# Fitting a minibinder to a helical face of COG6

A helical surface that mixes acids, bases and hydrophobic patches asks two things of a binder: cover the nonpolar side chains, and give the neighboring charges either partners or access to water. Here that surface belongs to conserved oligomeric Golgi complex subunit 6 (COG6) from Tylenchina, and the binder is an 85-residue minibinder.

Target sequence: MLNCLNAIKSVIILYQYTDTKLEMIKAQIDANEDVLVSEQASLILTKTGLVEIYTKCLAHQPNQGPLSKISGMEAERISSAVSLFNAFLERPDGYQCNQVAKISSTRIRESIQVRTMDNVIRAYNVILTKIKNPDNLYPEVNMKTVEEIKEILK

Starting binder: SSIDEELKRALDEIEKLPDEDEAKKKLKELGRYVEKIVKEDPNVSPVVRKIWTLLVLYEIQGGEIGAKRLAATIKRIIAKLEASM

All structures and binding effects are computed estimates, and none has been tested by experiment.

Binder helix 3 lies against target V51, Y54 and their neighbors, the following loop reaches target R115, and helix 4 runs along target D34, V35 and E39. Each mutant carries edits to the template, meaning the best binder so far.

## 1. I60L/T73R

The predicted effect of I60L/T73R is to reduce binding sharply. On helix 3, leucine keeps isoleucine's packing against target Y54 and A123, loses N119, and meets R122 through a backbone hydrogen bond. On helix 4, arginine trades threonine's packing on target D34 and V35 for a salt bridge with E39. The binder shifts, and the new bonds apparently fail to repay the disturbed packing. The starting design remains the template.

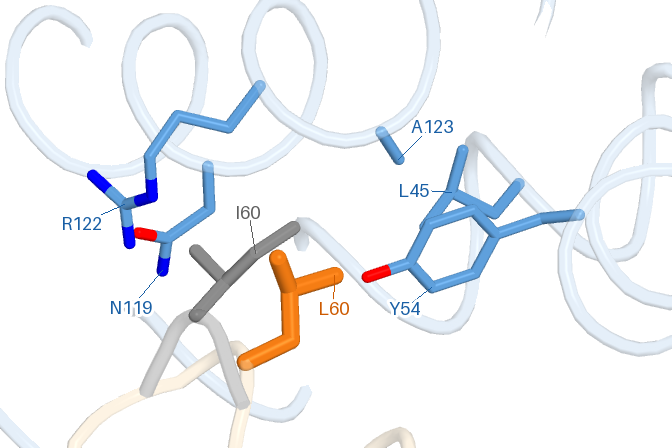
I60L near target L45, Y54, N119, R122 and A123, with the old side chain gray, the new one orange and target residues blue. In every panel, a dashed line is a polar contact in that particular model; the text follows the consensus of the predictions, so the two can differ.

## 2. I77E/K80L

I77E/K80L is expected to make a much looser binder. In the template, helix 4 residue I77 rests on target V35 and E39, while binder K80 pairs with that glutamate and hydrogen-bonds to target Q99. The mutant cannot be placed reliably, but adding an acid and removing a base beside target E39 plausibly turns attraction into repulsion.

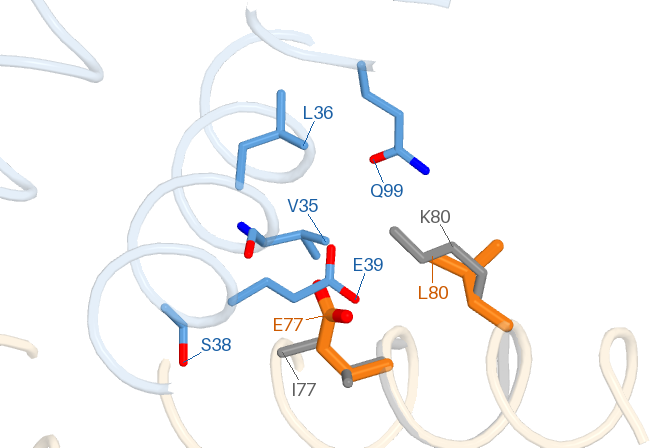
K80L and I77E laid onto the template pose, with target V35, L36, S38, E39 and Q99.

## 3. T53H/K80Y

For T53H/K80Y, computed affinity falls steeply, and no dependable complex emerges. Binder T53, on helix 3, only grazes target S42 and T46, so histidine brings a ring where a small side chain sat. Tyrosine at 80 lacks the charge that pairs with target E39. Either crowding or the missing salt bridge could be responsible.

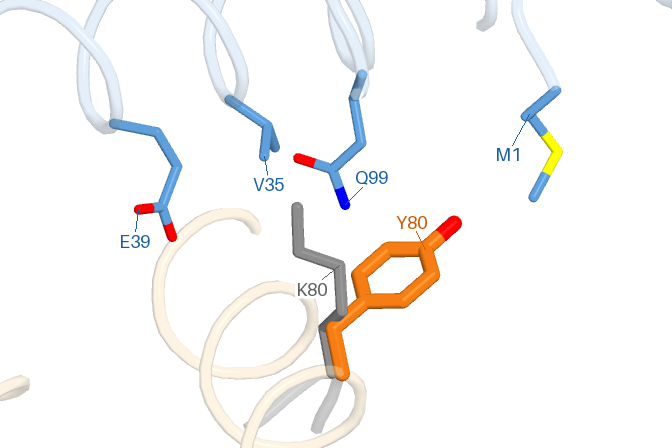
K80Y with target M1, V35, E39 and Q99.

## 4. R69V/R76L

Modeled binding with R69V/R76L worsens greatly. Both arginines sit on helix 4: R69 forms a salt bridge with target D34, despite the like charge of target R115 nearby, and R76 lies across target A31 and V35. The mutant's placement is uncertain. Valine would relieve any repulsion, but it also gives up the bridge, which may matter more.

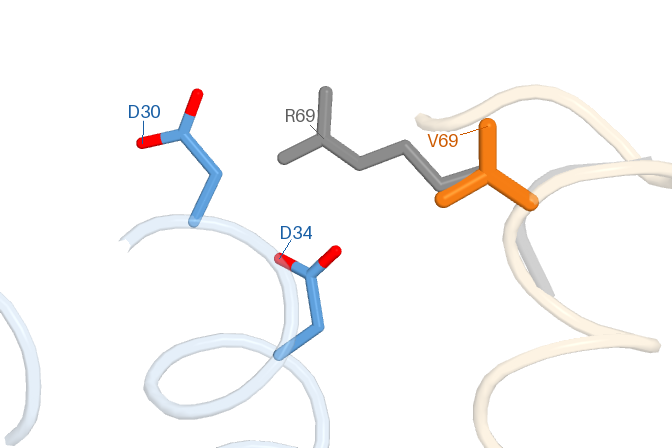
R69V superimposed on the template pose, beside target D30 and D34.

## 5. E64D/R76Y

E64D/R76Y seems, by prediction, to bind far less strongly than the template. Binder E64 reaches from the loop to pair with target R115 and hydrogen-bond to N119. Aspartate keeps the charge but is a methylene shorter and may fall short, while tyrosine may fit poorly over target A31 and V35. Without a trustworthy pose, both ideas are conjecture.

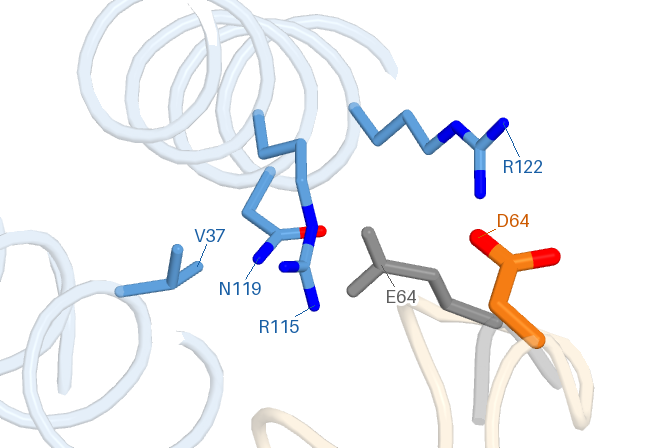
E64D with target V37, R115, N119 and R122.

## 6. E64Q/K80H

E64Q/K80H is predicted to strongly disfavor complex formation. Neutral glutamine loses the links to target R115 and N119 and merely brushes D34. Histidine holds neither target E39 nor Q99. The binder moves, and its V56, L57 and I60 each give up some packing, which suggests that the original salt bridges help keep helix 3 in register.

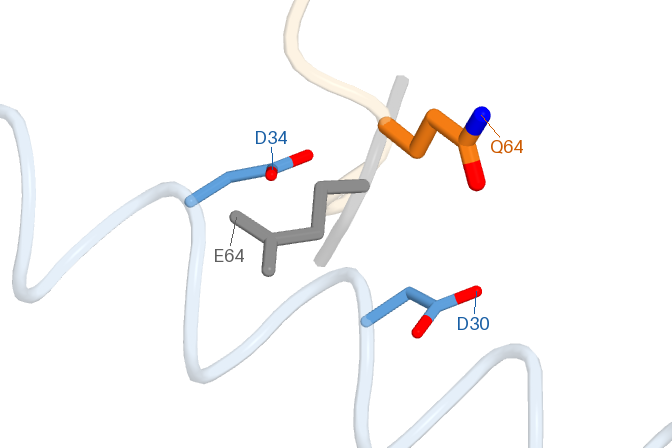
E64Q near target D30 and D34, with the old binder laid onto the new pose.

## 7. I60F/R69I

What I60F/R69I does to modeled binding is cut it severely, leaving no convincing bound arrangement. Binder I60 nestles among target Y54, N119, R122 and A123, where a phenyl ring may be too bulky. Isoleucine at 69 also removes the charge facing target D34, so the two costs cannot be separated.

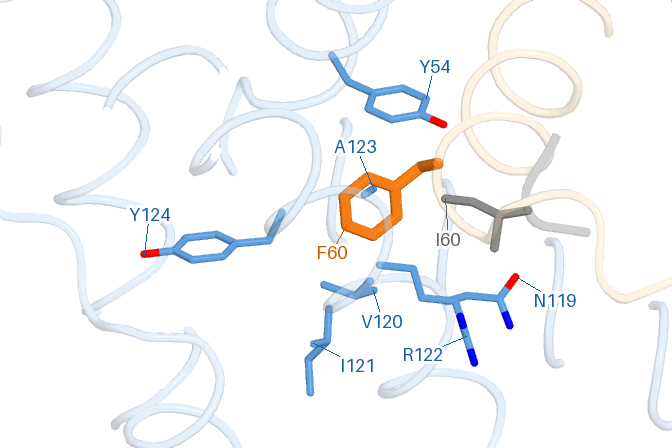
I60F laid onto the template pose, among target residues including Y54, N119, R122 and A123.

## 8. L57H/I77F

L57H/I77F likely makes a far looser binder, according to the prediction. Binder L57 sits against target A41, L45 and Y54, a largely nonpolar patch that may leave histidine's nitrogens unsatisfied. Phenylalanine at 77 needs more room than isoleucine over target V35 and E39. Where either ring ends up is unresolved.

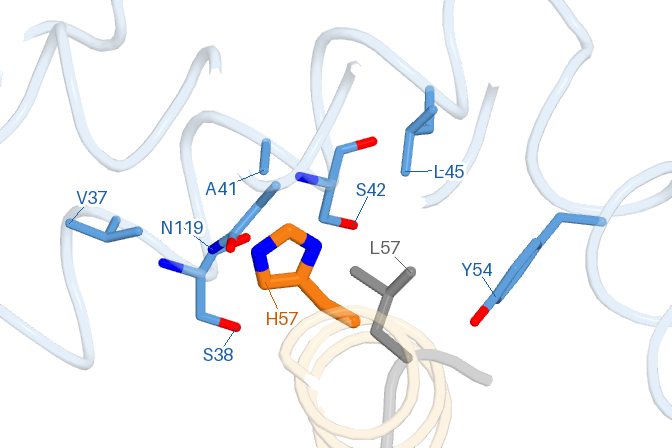
L57H with target V37, S38, A41, S42, L45, Y54 and N119.

## 9. R69N/I77L

For R69N/I77L, predicted affinity drops far below the template's, and the docking is unreliable. Asparagine is polar but has neither arginine's reach nor its charge toward target D34. Leucine preserves hydrophobicity beside target V35 and E39 while moving the branch point; whether that mild edit adds to the loss is unknown.

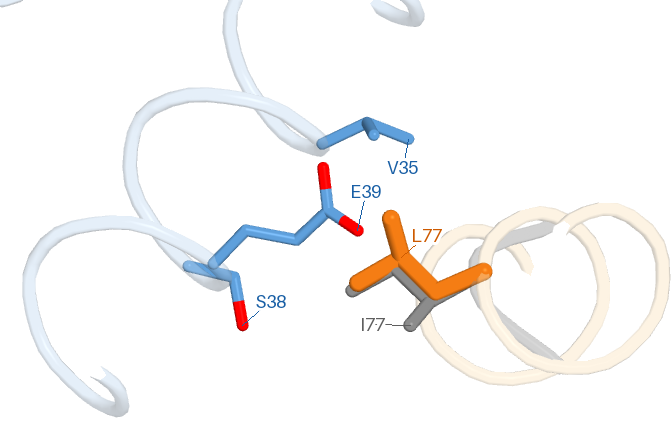
I77L overlaid on the template pose, with target V35, S38 and E39.

## 10. E35D/R69Q

Computed binding with E35D/R69Q worsens markedly, with no well-defined complex. Binder E35, on helix 2, makes only glancing contact with target T55, so shortening it seems the smaller disturbance. Glutamine at 69 is longer than asparagine but still cannot form a salt bridge with target D34.

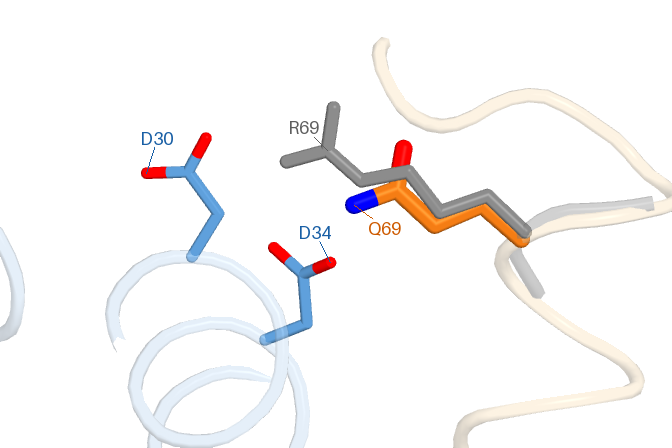
R69Q placed on the template pose, next to target D30 and D34.

## 11. I60V/R76E

In the model, I60V/R76E appears to bind much less strongly. Valine may underfill the space between target Y54 and A123, and glutamate reverses a helix 4 charge near an already acidic target helix. Both explanations rest on the template's contacts, since the mutant finds no credible pose.

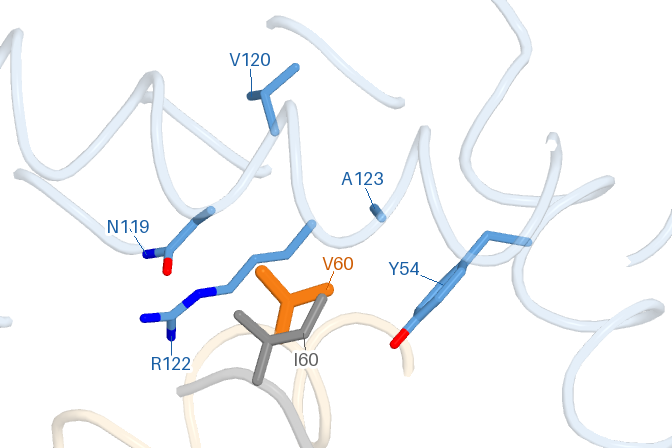
I60V with target Y54, N119, V120, R122 and A123.

## 12. E35R/R69H

E35R/R69H is expected to disfavor complex formation heavily, and its bound geometry is uncertain. The first edit reverses a charge at the rim, near target T55. The second offers target D34 a short, mostly neutral histidine, probably a poor substitute for arginine. The template is still the starting design.

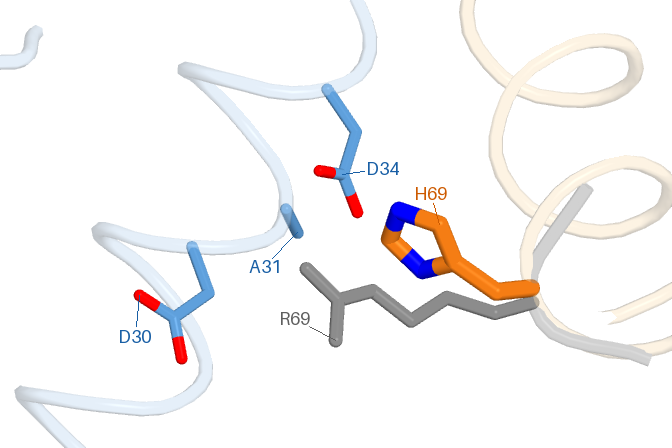
R69H laid onto the template pose, with target D30, A31 and D34.

## 13. T73I/R76A

The predicted effect of T73I/R76A is to improve binding greatly. Isoleucine covers target D34 and V35 as threonine did, keeping the branched shape while replacing the hydroxyl with hydrocarbon, which plausibly suits the valine. Alanine gives up arginine's packing on target A31 and V35.

Elsewhere, binder W52 gains target V51 and T55, and binder K50 hydrogen-bonds to target S42. Binder L57 leaves target L45 and Y54, and binder Q61 loses its bond to target S38. The gain may therefore be spread across the interface. Both edits pass into the new template.

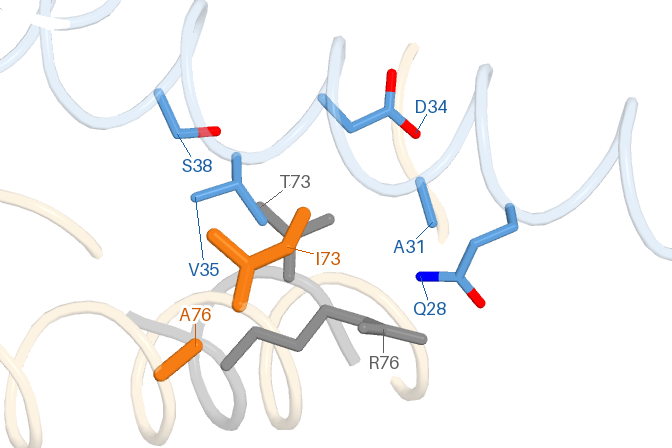
T73I and R76A with target Q28, A31, D34, V35 and S38.

## 14. L57S/I77Y

L57S/I77Y is modeled as a much looser binder than the new template, with no secure placement. Binder L57 now lies against target S38, A41 and N119, where a small serine would probably leave a gap. Tyrosine may be too large to replace binder I77 against target E39.

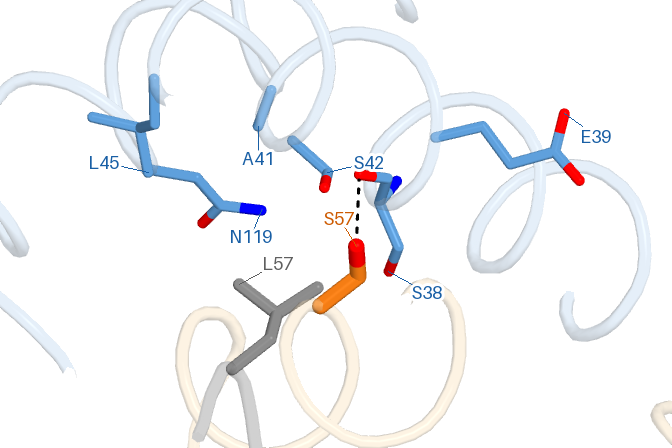
L57S with target S38, E39, A41, S42, L45 and N119.

## 15. L70F/A76R

For L70F/A76R, computed affinity rises. On helix 4, L70 scarcely reaches target S38, whereas the larger phenylalanine packs against it, and binder L54 loses its own contact with that serine. The restored R76 lies on target V35 and hydrogen-bonds to N32, where alanine made no lasting contact. Either edit could supply the gain, and both are carried forward in the template.

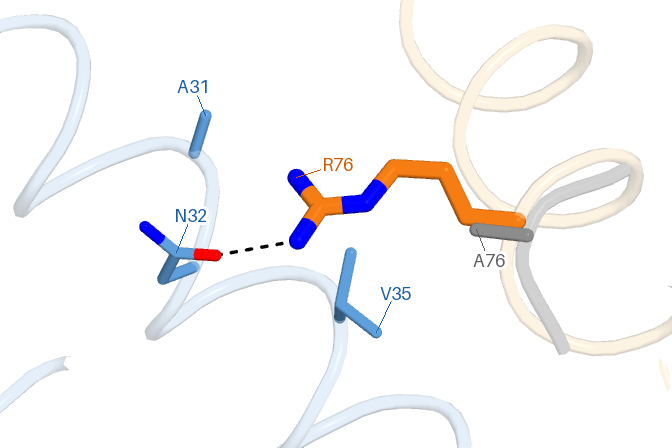
A76R with target A31, N32 and V35.

## 16. V56N/I73L

Predicted binding with V56N/I73L worsens drastically. Binder V56, on helix 3, touches target V51, Y54 and T55, where burying an amide probably carries a desolvation cost. Leucine at 73 lacks the beta branching shared by threonine and isoleucine and may fit target D34 and V35 less well. No reliable structure distinguishes these possibilities.

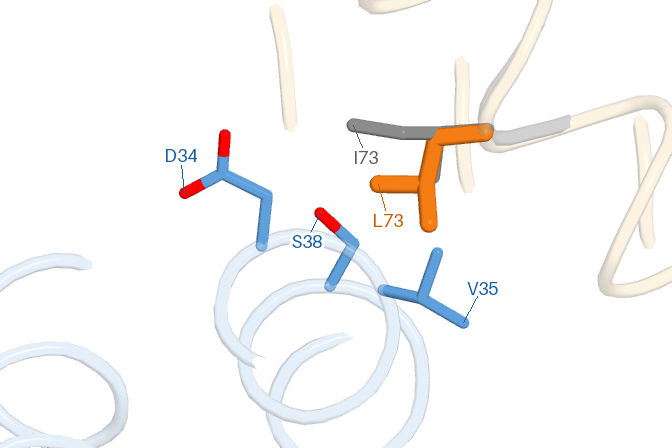
I73L superimposed on the template pose, with target D34, V35 and S38.

## 17. K39E/I78V

K39E/I78V seems, as modeled, to bind about as strongly as the template. Glutamate on helix 2 loses lysine's hydrogen bond to target T55, suggesting that this bond contributes little. Binder position 78, on helix 4, has no persistent target contact with either side chain. The template stays as it is.

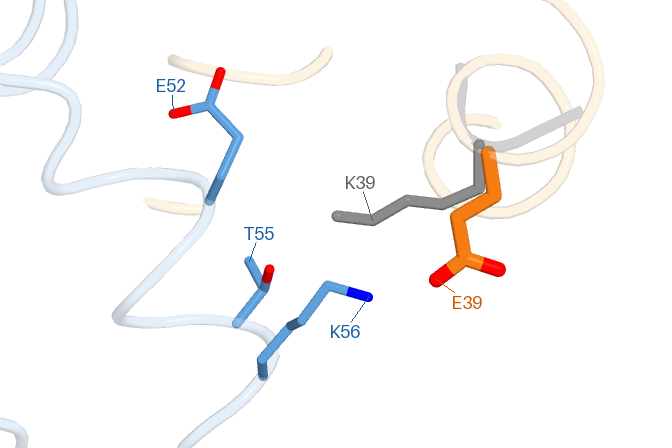
K39E with target E52, T55 and K56.

## 18. L57Y/R69M

L57Y/R69M is computed to disfavor complex formation strongly, and the pose is undetermined. Tyrosine may crowd target S38, A41 and N119, where leucine fits. Methionine is long and flexible like arginine, but can reproduce neither its salt bridge with target D34 nor its hydrogen bond to the backbone of target D30.

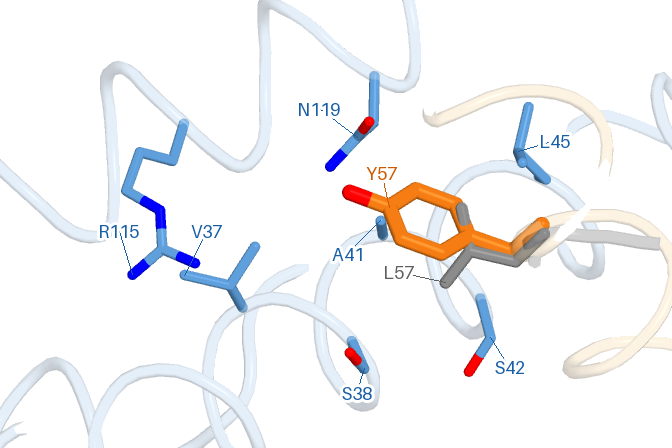
L57Y laid onto the template pose, with target V37, S38, A41, S42, L45, R115 and N119.

## 19. W52N/V56Q

What W52N/V56Q does to predicted binding is reduce it greatly. On helix 3, W52 spreads over target V51, E52 and T55, while asparagine finds no stable contact. Glutamine at 56 retains target T55 but loses V51 and Y54. Binder L57 settles against target S42, L45 and Y54, apparently too little to offset the lost hydrophobic cover. Neither edit is kept.

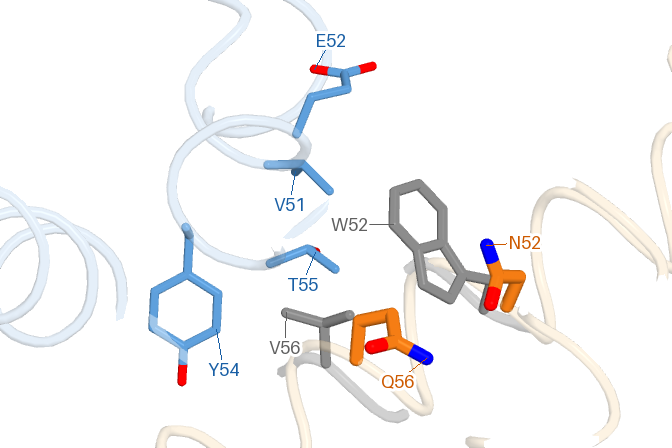
V56Q and W52N with target V51, E52, Y54 and T55.

## The final design and what the target wants

The best design is mutant 15, predicted to bind far better than the start. Because position 76 returns to arginine, its net edits are L70F/T73I.

Final binder: SSIDEELKRALDEIEKLPDEDEAKKKLKELGRYVEKIVKEDPNVSPVVRKIWTLLVLYEIQGGEIGAKRFAAIIKRIIAKLEASM

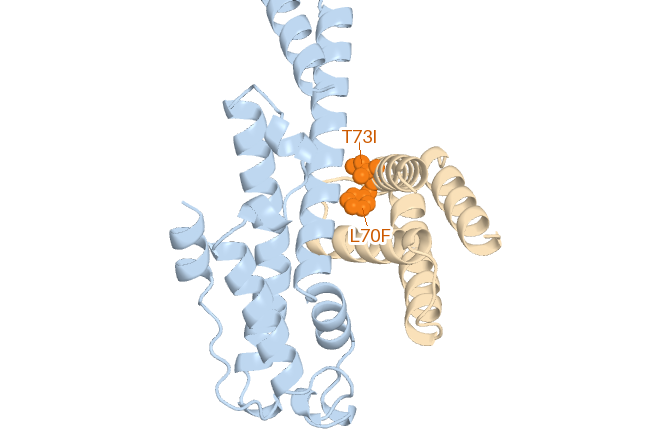
The final complex, with the target pale blue, the binder pale orange and side chains that differ from the start as orange spheres.

On binder helix 3, the predictions favor a closely fitted hydrophobic face: a broad aromatic at 52 and a compact aliphatic at 56 over target V51 and T55, leucine at 57 against target A41, and isoleucine at 60 between target Y54 and A123. On helix 4, they favor isoleucine at 73 over target V35, together with phenylalanine at 70 and isoleucine at 77 around target S38.

Around this packing, they favor long, complementary charges: binder E64 for target R115, binder R69 for target D34, and binder K80 for target E39. Arginine at 76 can engage target N32 and V35, although alanine is compatible with good predicted binding. Binder positions 39 and 78 appear tolerant.

Since every mutant pairs two edits, these preferences for single positions are inferences. Taken together, the predictions favor designs that avoid neutralizing or shortening the salt-bridging residues, putting polar side chains at 52, 56 or 57, or forcing aromatic rings into 57, 60 or 77.